Target, the molecular chaperone GroEL from Bacteria (possibly one domain of it): MQAARQLRFENLTEIQARTEEIKYYLAEAIKAEKTGKKVEMKKTEEYVIPKELEAKFEEMPQLESSFYKLTPGRQHQYIYHIGQAKRSETRQKRVEKYINQILEGKGMHDK

Starting design, a nanobody: QVQLQESGGGLVQPGGSLRLSCAASGTIFSRHTTGWYRQAPGKERELVASIMAGGTIKYAESVEGRFTISRDNVKNTLYLQMNSLKPEDTAMYYCRDQGRDSWGQGTQVTVSS

Predicted starting complex, target first:
């Protein structure tokens, strides 16, 4: 799952695909956060796409492709914010709030 | 670059079976919604089966019970086991990575006496 996690490199094909993802993620992280801005990394299960977001991906396929075009850091911010809500209804409202920003290629805090 | 390569299509008699494979590079299938679509002559491309990143699987009503989608995360390969094939299943079958908005070139399945 997540890009920054050294989960398992059990096959060559997975390693090759992961390598390109890692290169992209590292380049973006270095450019955006060469200062002291911290990224609070969560355990592997905390990077799981919230079910409410996943359901919206099924309803709106272009949302999924737009989401994964975002930098890994922006993806993680959305996942973290949506997933912090205790109730599914609140998670759904958060997904709805950010649909247009994600479709436009924007992070949570972009204007 | 994402590359999706389908294989396993062919000519089969009604009631027969085929197994389609889609090998991927430049993406990790287990992290995205992935699936199989088909397009028969004169028809629109339609969803056959999909697997979401969280593991939820969906089938088109016309193939449920006959087709099985699966994913081998070690080989980064998506499969479609097609059993009890009917002439109506004749189509070009395409592999898709929805998270990357990427398609394979397709593999032809023809079910004919």
């Amino acid at each position: 799952m997540q890009a920054a996690r050294q989960l398992r490199f059990e096959n060559l094909t997975e390693i090759q695909a992961r390598t390109e993802e890692i290169k992209y993620y590292l380049a973006e992280a270095i450019k955006a956060e060469k200062t002291g801005k911290k990224v609070e990394m969560k355990k592997t299960e905390e990077y799981v796409i919230p079910k409410e977001l996943e359901a919206k991906f099924e309803e709106m396929p272009q949302l999924e492709s737009s989401f994964y075009k975002l930098t890994p850091g922006r993806q993680h911010q959305y996942i973290y914010h949506i997933g912090q809500a205790k109730r599914s209804e609140t998670r759904q409202k958060r997904v709805e709030k950010y649909i247009n920003q994600i479709l436009e290629g924007k992070g949570m805090h972009d204007k | 670059q994402v590359q999706l390569q389908e294989s396993g299509g062919g000519l089969v008699q009604p009631g027969g079976s085929l197994r389609l494979s889609c090998a991927a590079s430049g993406t990790i299938f287990s992290r995205h919604t992935t699936g199989w679509y088909r397009q028969a002559p004169g028809k629109e491309r339609e969803l056959v089966a999909s697997i979401m990143a969280g593991g939820t699987i969906k089938y088109a009503e016309s193939v449920e019970g006959r087709f099985t989608i699966s994913r081998d995360n070690v080989k980064n390969t998506l499969y479609l086991q097609m059993n009890s094939l009917k002439p109506e299943d004749t189509a070009m079958y395409y592999c898709r990575d929805q998270g990357r908005d990427s398609w394979g070139q397709g593999t032809q399945v023809t079910v004919s006496s």

The structures and outcomes below are all computed: each effect is a model's judgement of a predicted interface, and no experiment has confirmed any of them.

### R31I with Q98R

Number each chain sequentially, as shown, rather than by an antibody scheme. Binder residue R31 sits in CDR1 and Q98 in CDR3. What happens when R31 becomes isoleucine and Q98 becomes arginine?

Prediction: the pair is predicted to be strongly harmful, and the starting design remains the parent. There, R31 forms a salt bridge with target E21, lies near the like-charged R18, and bonds to Y68 through its backbone. Q98 hydrogen-bonds to E64 and to the backbone of F57, and packs against P61 and E64. With both swaps, the model finds no placement it trusts. Isoleucine cannot pair with E21's charge, which may matter, but the two swaps cannot be separated here.

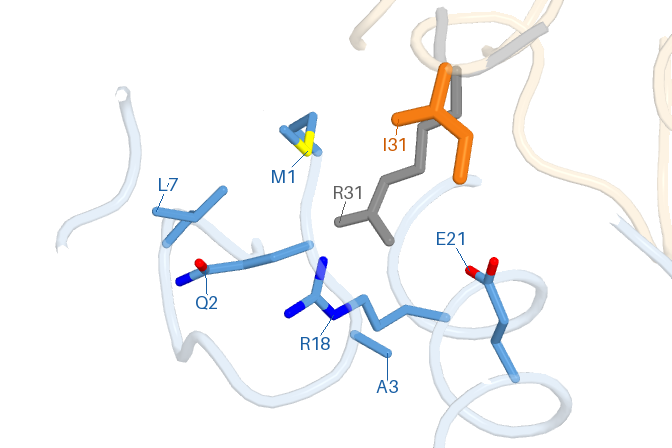
The R31I swap, old side chain gray and new one orange, laid onto the earlier pose near target residues R18 and E21 in blue. Throughout, dashed lines are the polar contacts of just the one model drawn; some don't hold up in repeat predictions, and the text doesn't count them.

### G54S

G54, in CDR2, has no side chain. What does a small hydroxyl-bearing one do there?

Prediction: this swap is expected to enhance affinity greatly, and the serine design becomes the parent. G54 offers target E54 only a backbone hydrogen bond. S54 keeps that bond and adds a second from its side chain, while the pose shifts. A likely reason is that a small polar group suits the acidic E54.

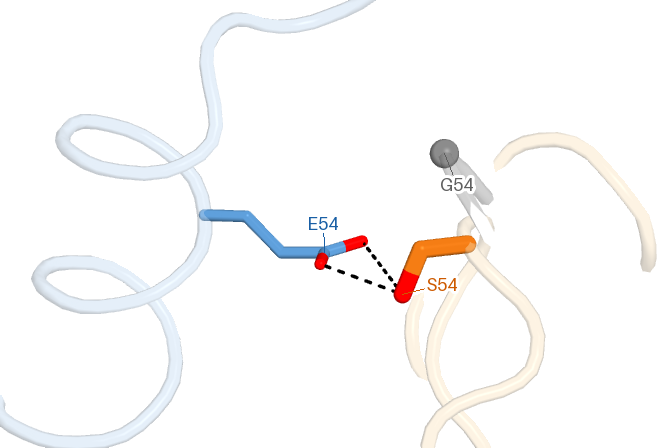
The G54S swap beside target residue E54.

### R31M with S54A

Now R31 in CDR1 becomes methionine, and the new S54 in CDR2 becomes alanine. Can the design do without both polar side chains?

Prediction: together these swaps are predicted to be severely harmful, so the parent is kept. In its shifted pose, R31 hydrogen-bonds to target Y25 with its side chain and to Y68 with its backbone, while S54 holds E54 through both backbone and side chain. The variant gets no reliable pose. Neither new side chain can hydrogen-bond, which may contribute, though the blame cannot be divided.

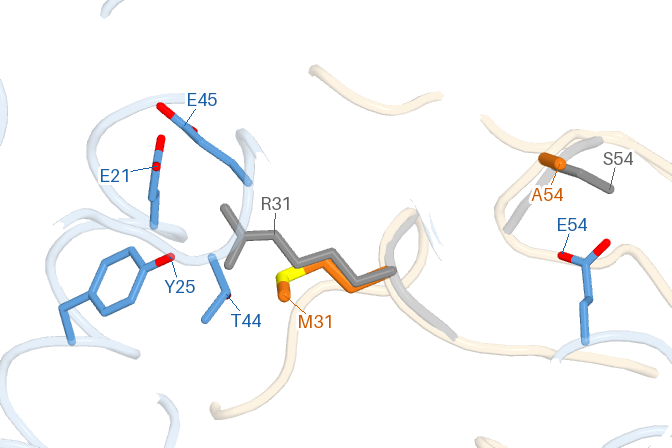
The R31M and S54A swaps laid onto the earlier pose, with target residues E21, Y25 and E54.

### Q98R

Q98R returns, this time alone. Does a positive charge in CDR3 help against an acidic surface?

Prediction: the swap is expected to reduce affinity greatly, and the parent stays. R98 does form salt bridges with target E58 and E64, and it still packs against P61 and E64. But Q98's hydrogen bonds to E64 and to the backbone of F57 disappear, as does the backbone bond from binder A53 to E54. The likely lesson is that new charge pairs do not make up for the lost hydrogen bonds.

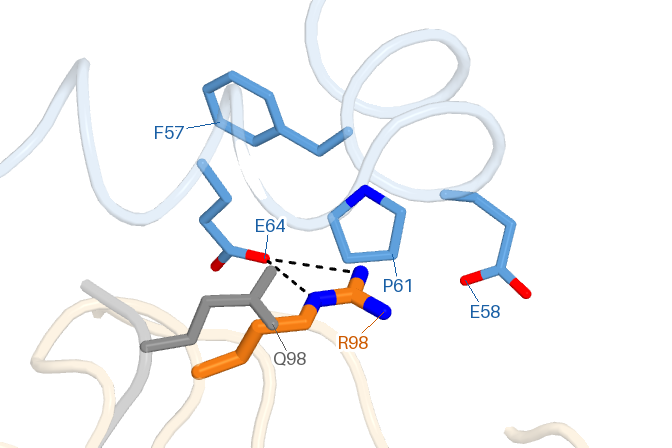
The Q98R swap among target residues F57, E58, P61 and E64.

### S54E with D101N

What if S54 in CDR2 becomes glutamate while D101, in CDR3, gives up its charge as asparagine?

Prediction: a large loss is expected, and the design is not carried forward. In the parent, S54 makes its two hydrogen bonds to target E54, and D101 has only slight contact with S65. The variant yields no dependable pose. Glutamate would bring a negative charge up to the negative E54, a plausible source of repulsion, but D101N came along too, so the cause stays open.

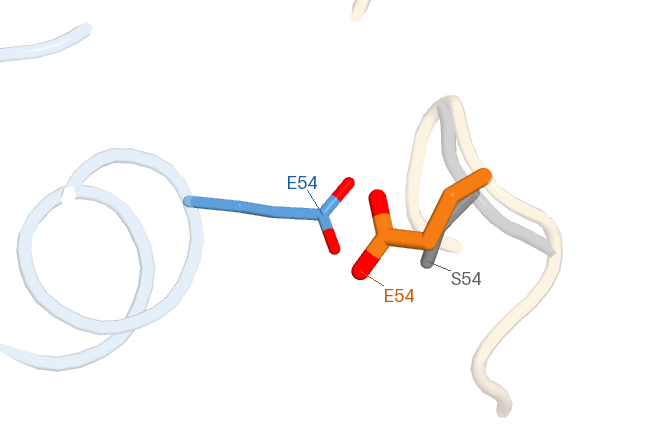
The S54E swap laid onto the earlier pose, facing target residue E54.

### S54T with G99Y

Threonine keeps serine's hydroxyl but adds bulk at 54. Meanwhile G99, in CDR3, gains a large aromatic side chain as tyrosine. Is there room for both?

Prediction: the combination is predicted to be highly harmful, leaving the parent in place. S54 had its paired hydrogen bonds to target E54, and G99 only grazed E64, S65 and Y68. Once both residues change, the model cannot settle the complex. Added size is common to the two swaps and may be the problem, but neither was tested alone here.

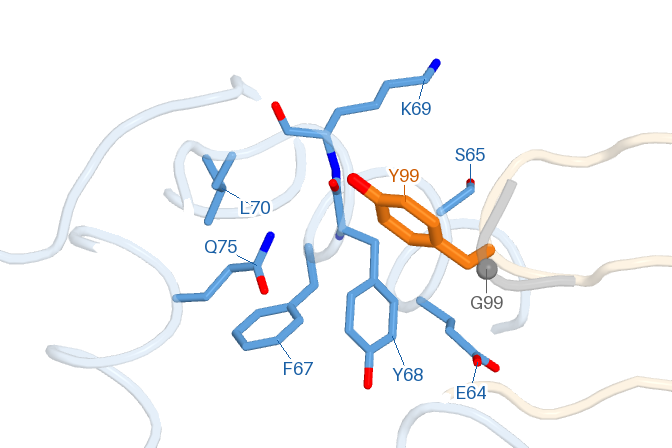
The G99Y swap laid onto the earlier pose, near target residues E64, S65 and Y68.

### R31S with T33I

Two CDR1 residues change: R31 becomes the smaller, uncharged serine, and T33 becomes the nonpolar isoleucine. What does the trade bring?

Prediction: the pair is expected to enhance affinity clearly, and it becomes the parent. S31 loses the side-chain bond to target Y25 but keeps the backbone bond to Y68. I33 gives up T33's side-chain bond to E64, keeps the backbone one, and packs against F57, E58 and E64. The pose shifts, and G99's backbone now bonds to E64. Nonpolar isoleucine probably suits F57, though the gain belongs to the pair.

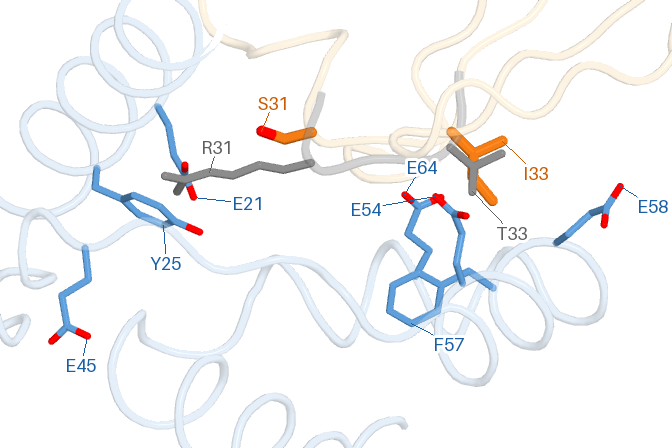
The R31S and T33I swaps, with target residues Y25, F57, E58 and E64.

### M52Y with G99H

M52 lies in CDR2 and G99 in CDR3. How does the design take two ring-bearing side chains, tyrosine and histidine?

Prediction: poorly, since the pair is predicted to be very harmful; the parent holds. M52 packs against target E54 and E58, while G99 bonds to E64 through its backbone. No convincing pose emerges for the variant. Histidine's bulk where glycine had no side chain is one possible cause, but M52Y cannot be ruled out.

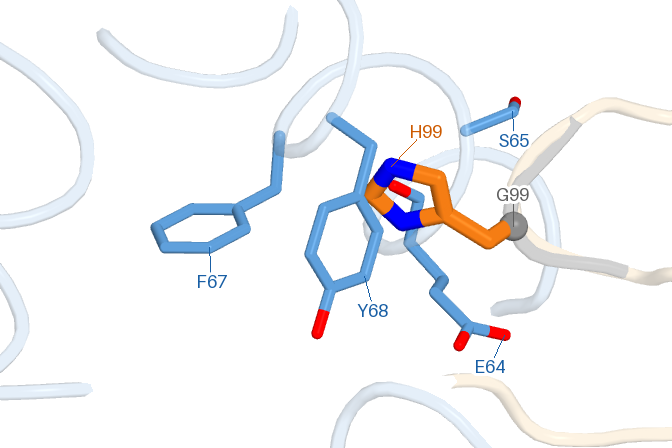
The G99H swap laid onto the earlier pose, with target residues E64, S65 and Y68.

### M52T with G99Y

Suppose position 52 instead gets the smaller, more polar threonine, and position 99 gets tyrosine. Does that fare differently?

Prediction: no, affinity is again expected to fall sharply, and the parent is retained. The contacts at stake are the same: M52's packing on target E54 and E58, and G99's backbone bond to E64. The model offers no pose worth reading. Threonine has less nonpolar surface to pack with, and tyrosine adds bulk, so either could be responsible.

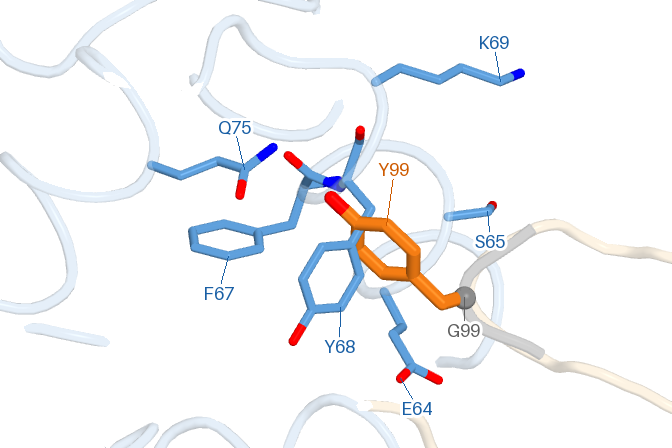
The G99Y swap laid onto the earlier pose, near target residues E64, S65 and Y68.

### S31V with D101E

S31 in CDR1 becomes nonpolar valine, and D101 in CDR3 becomes glutamate, the same charge on a longer side chain. Is more reach useful?

Prediction: the two swaps are predicted to be harmful, by a plain margin, and the parent is unchanged. Yet the contacts grow. V31 keeps the backbone bond to target Y68 and packs on that residue, while E101 hydrogen-bonds to S65, packs on it, and forms a salt bridge with K69. The pose shifts, but the listed contacts do not explain the loss.

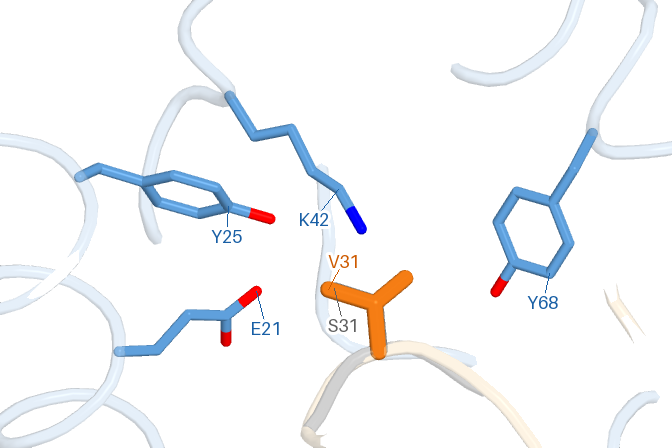
The S31V swap near target residues Y25 and Y68, with the old binder laid onto the new pose.

### I28Q

I28 sits in CDR1. Does it matter if this nonpolar residue turns polar, as glutamine?

Prediction: the swap is predicted to be harmless, with affinity about level, and the parent is not replaced. I28 packed on target A17 in the starting design, but in the current parent it has no lasting contact with the target, and neither does Q28. With nothing to lose or gain at the interface, a flat result is unsurprising.

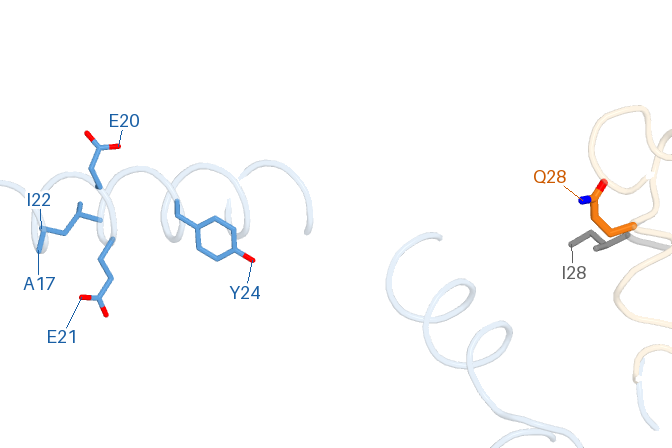
The I28Q swap, with target residues A17, E20 and E21 nearby.

### G99F

What does one large aromatic side chain do at G99 in CDR3, with nothing else changed?

Prediction: it is expected to reduce affinity greatly, and the parent survives. G99 reaches target E64 with its backbone alone; with F99 the model loses confidence in the pose. Because this swap is alone, the harm is its own. The likely reason is size: a bulky ring takes the place of no side chain at all.

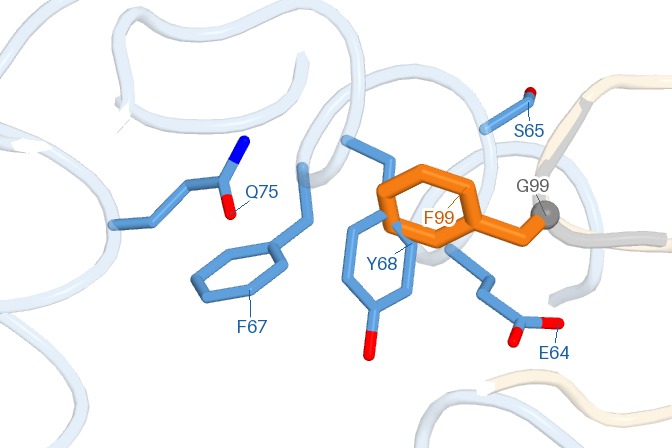
The G99F swap laid onto the earlier pose, near target residues E64, S65 and Y68.

### R100Y

Next door in CDR3, R100 becomes tyrosine, trading charge for an aromatic ring. Is that a good exchange?

Prediction: the swap is predicted to be plainly harmful, and the parent keeps its arginine. R100 had only a light touch on target Y68. Y100 packs on Y68 and hydrogen-bonds to Y24, but the pose shifts and G99's backbone bond to E64 is lost. With gains and losses mixed, the contacts leave the cause unsettled.

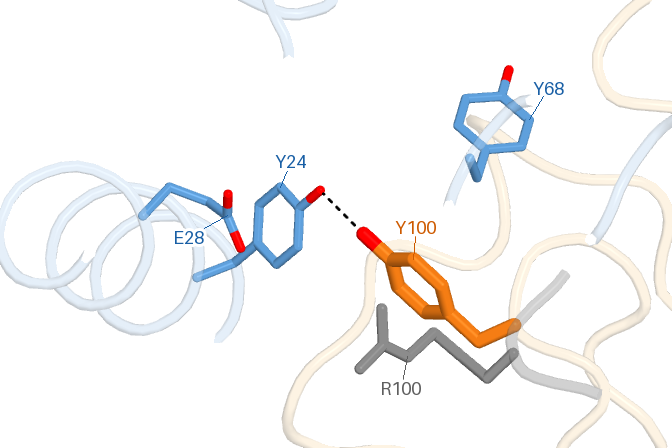
The R100Y swap beside target residues Y24 and Y68.

### M52F with K58R

Both residues are in CDR2. M52 becomes phenylalanine, still nonpolar but aromatic, and K58 becomes arginine, still positive. Do such conservative swaps register?

Prediction: they are expected to enhance affinity clearly, and the pair becomes the parent. F52 packs on target E54 and E58, as M52 did, and R58 keeps K58's salt bridge with E58. The pose shifts and G99's backbone bond to E64 goes, so that bond seems dispensable here. Similar contacts before and after do not explain the gain, which the two swaps share.

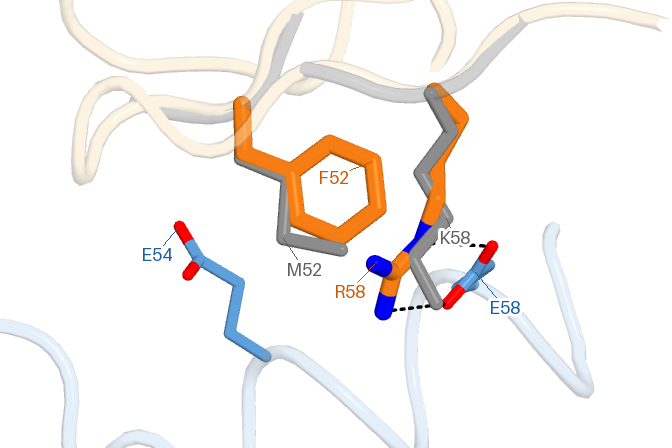
The M52F and K58R swaps at target residues E54 and E58, with the old binder laid onto the new pose.

### H32N

H32 sits in CDR1. Can the smaller asparagine, polar but without a ring, stand in for it?

Prediction: this swap is predicted to be profoundly harmful, and the parent keeps H32. The histidine packs against target Y68; with N32, no pose earns confidence. Asparagine probably offers too little surface, and no aromatic ring, to replace that packing.

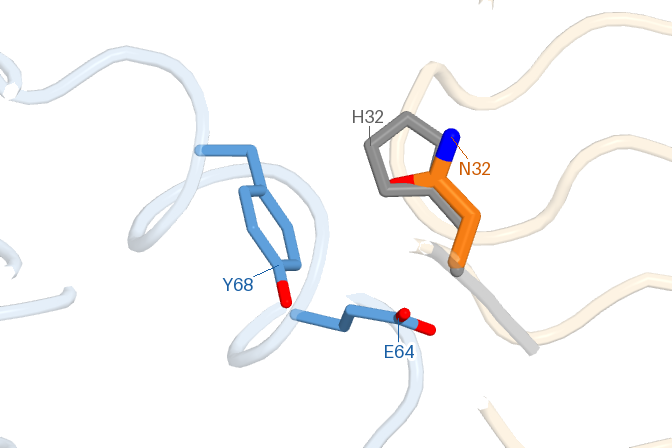
The H32N swap laid onto the earlier pose, by target residue Y68.

### F52N

Back in CDR2, how does F52 fare as asparagine, small and polar?

Prediction: affinity is expected to drop steeply, so F52 stays in the parent. Its packing on target E54 and E58 gives way to a single hydrogen bond from N52 to E58. The pose shifts, and G99's backbone bond to E64 returns, without rescuing the design. Here nonpolar packing seems worth more than the new polar contact.

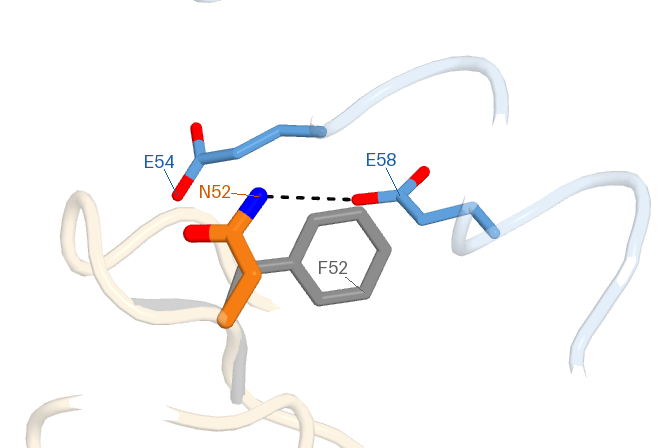
The F52N swap at target residues E54 and E58, with the old binder laid onto the new pose.

### G99F on the newer parent

The pose has moved since this swap was last tried, and G99 in CDR3 now has a different setting. Does phenylalanine fit this time?

Prediction: it is again predicted to be strongly harmful, and the parent is kept. G99 now only skims target E64, S65 and Y68, with no backbone bond to lose, yet F99 still leaves the model without a secure pose. That again points to bulk as the likely difficulty.

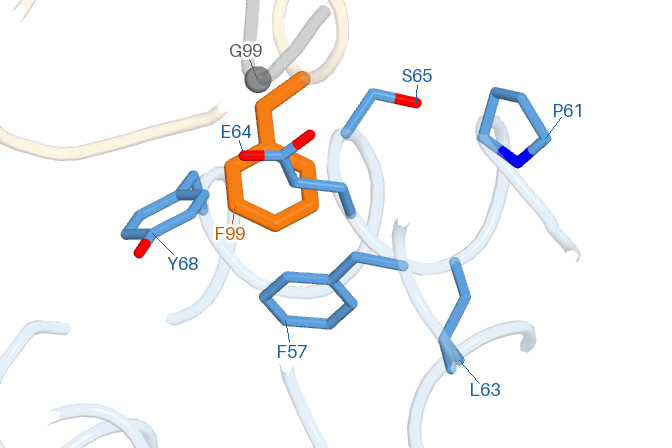
The G99F swap laid onto the earlier pose, near target residues E64, S65 and Y68.

### I28V with F52Y

Finally, I28 in CDR1 becomes the slightly smaller valine, and F52 in CDR2 becomes tyrosine, which adds a hydroxyl to the ring. Are these changes small enough to pass?

Prediction: the pair is expected to reduce affinity greatly, and the parent stands. I28 has no lasting target contact, while F52 packs on target E54 and E58. The variant produces no credible pose. The added polar group at 52 may be the costlier change, but the swaps were not separated.

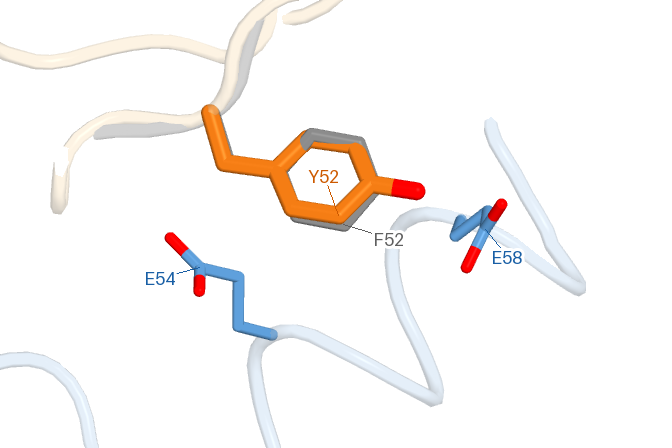
The F52Y swap laid onto the earlier pose, at target residues E54 and E58.

### Where the designs arrive

The overall best is the design with M52F and K58R, which also carries G54S, R31S and T33I. It is predicted to be far better than the starting design, with a confident interface.

Final design: QVQLQESGGGLVQPGGSLRLSCAASGTIFSSHITGWYRQAPGKERELVASIFASGTIRYAESVEGRFTISRDNVKNTLYLQMNSLKPEDTAMYYCRDQGRDSWGQGTQVTVSS

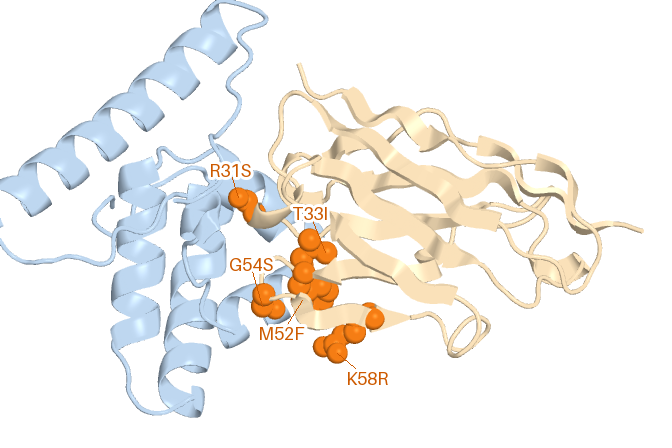
The whole final complex, target pale blue and binder pale orange, with the side chains that differ from the start shown as orange spheres.

### What this target wants from a binder

The predicted surface is helical and rich in acid, with E54, E58 and E64 set among F57, P61 and Y68. The predictions favor meeting it with a mixture of chemistry, not with positive charge alone.

In CDR1, keep H32 for its packing on Y68. Isoleucine at 33 looks favorable beside F57, though it was tested only with R31S. Position 31 holds Y68 through its backbone, and the best design manages with a small serine there.

In CDR2, position 52 favors a nonpolar side chain: phenylalanine is in the best design, and asparagine alone is strongly unfavorable. Tyrosine and threonine appeared only in failing pairs, so they are doubtful, not excluded. A53 contributes a backbone bond to E54. Serine at 54 is the clearest single gain; alanine, glutamate and threonine there all failed in company. At 58, a positive charge can pair with E58, but arginine's edge over lysine is unproven.

In CDR3, keep Q98, whose neutral polar side chain serves both E64 and the backbone of F57. Leave G99 bare: phenylalanine failed alone on two parents, and every pair with a bulky residue there failed too. R100 is better left alone than made tyrosine.

Finally, count contacts with caution. Several designs gain bonds or salt bridges and are still predicted to be worse.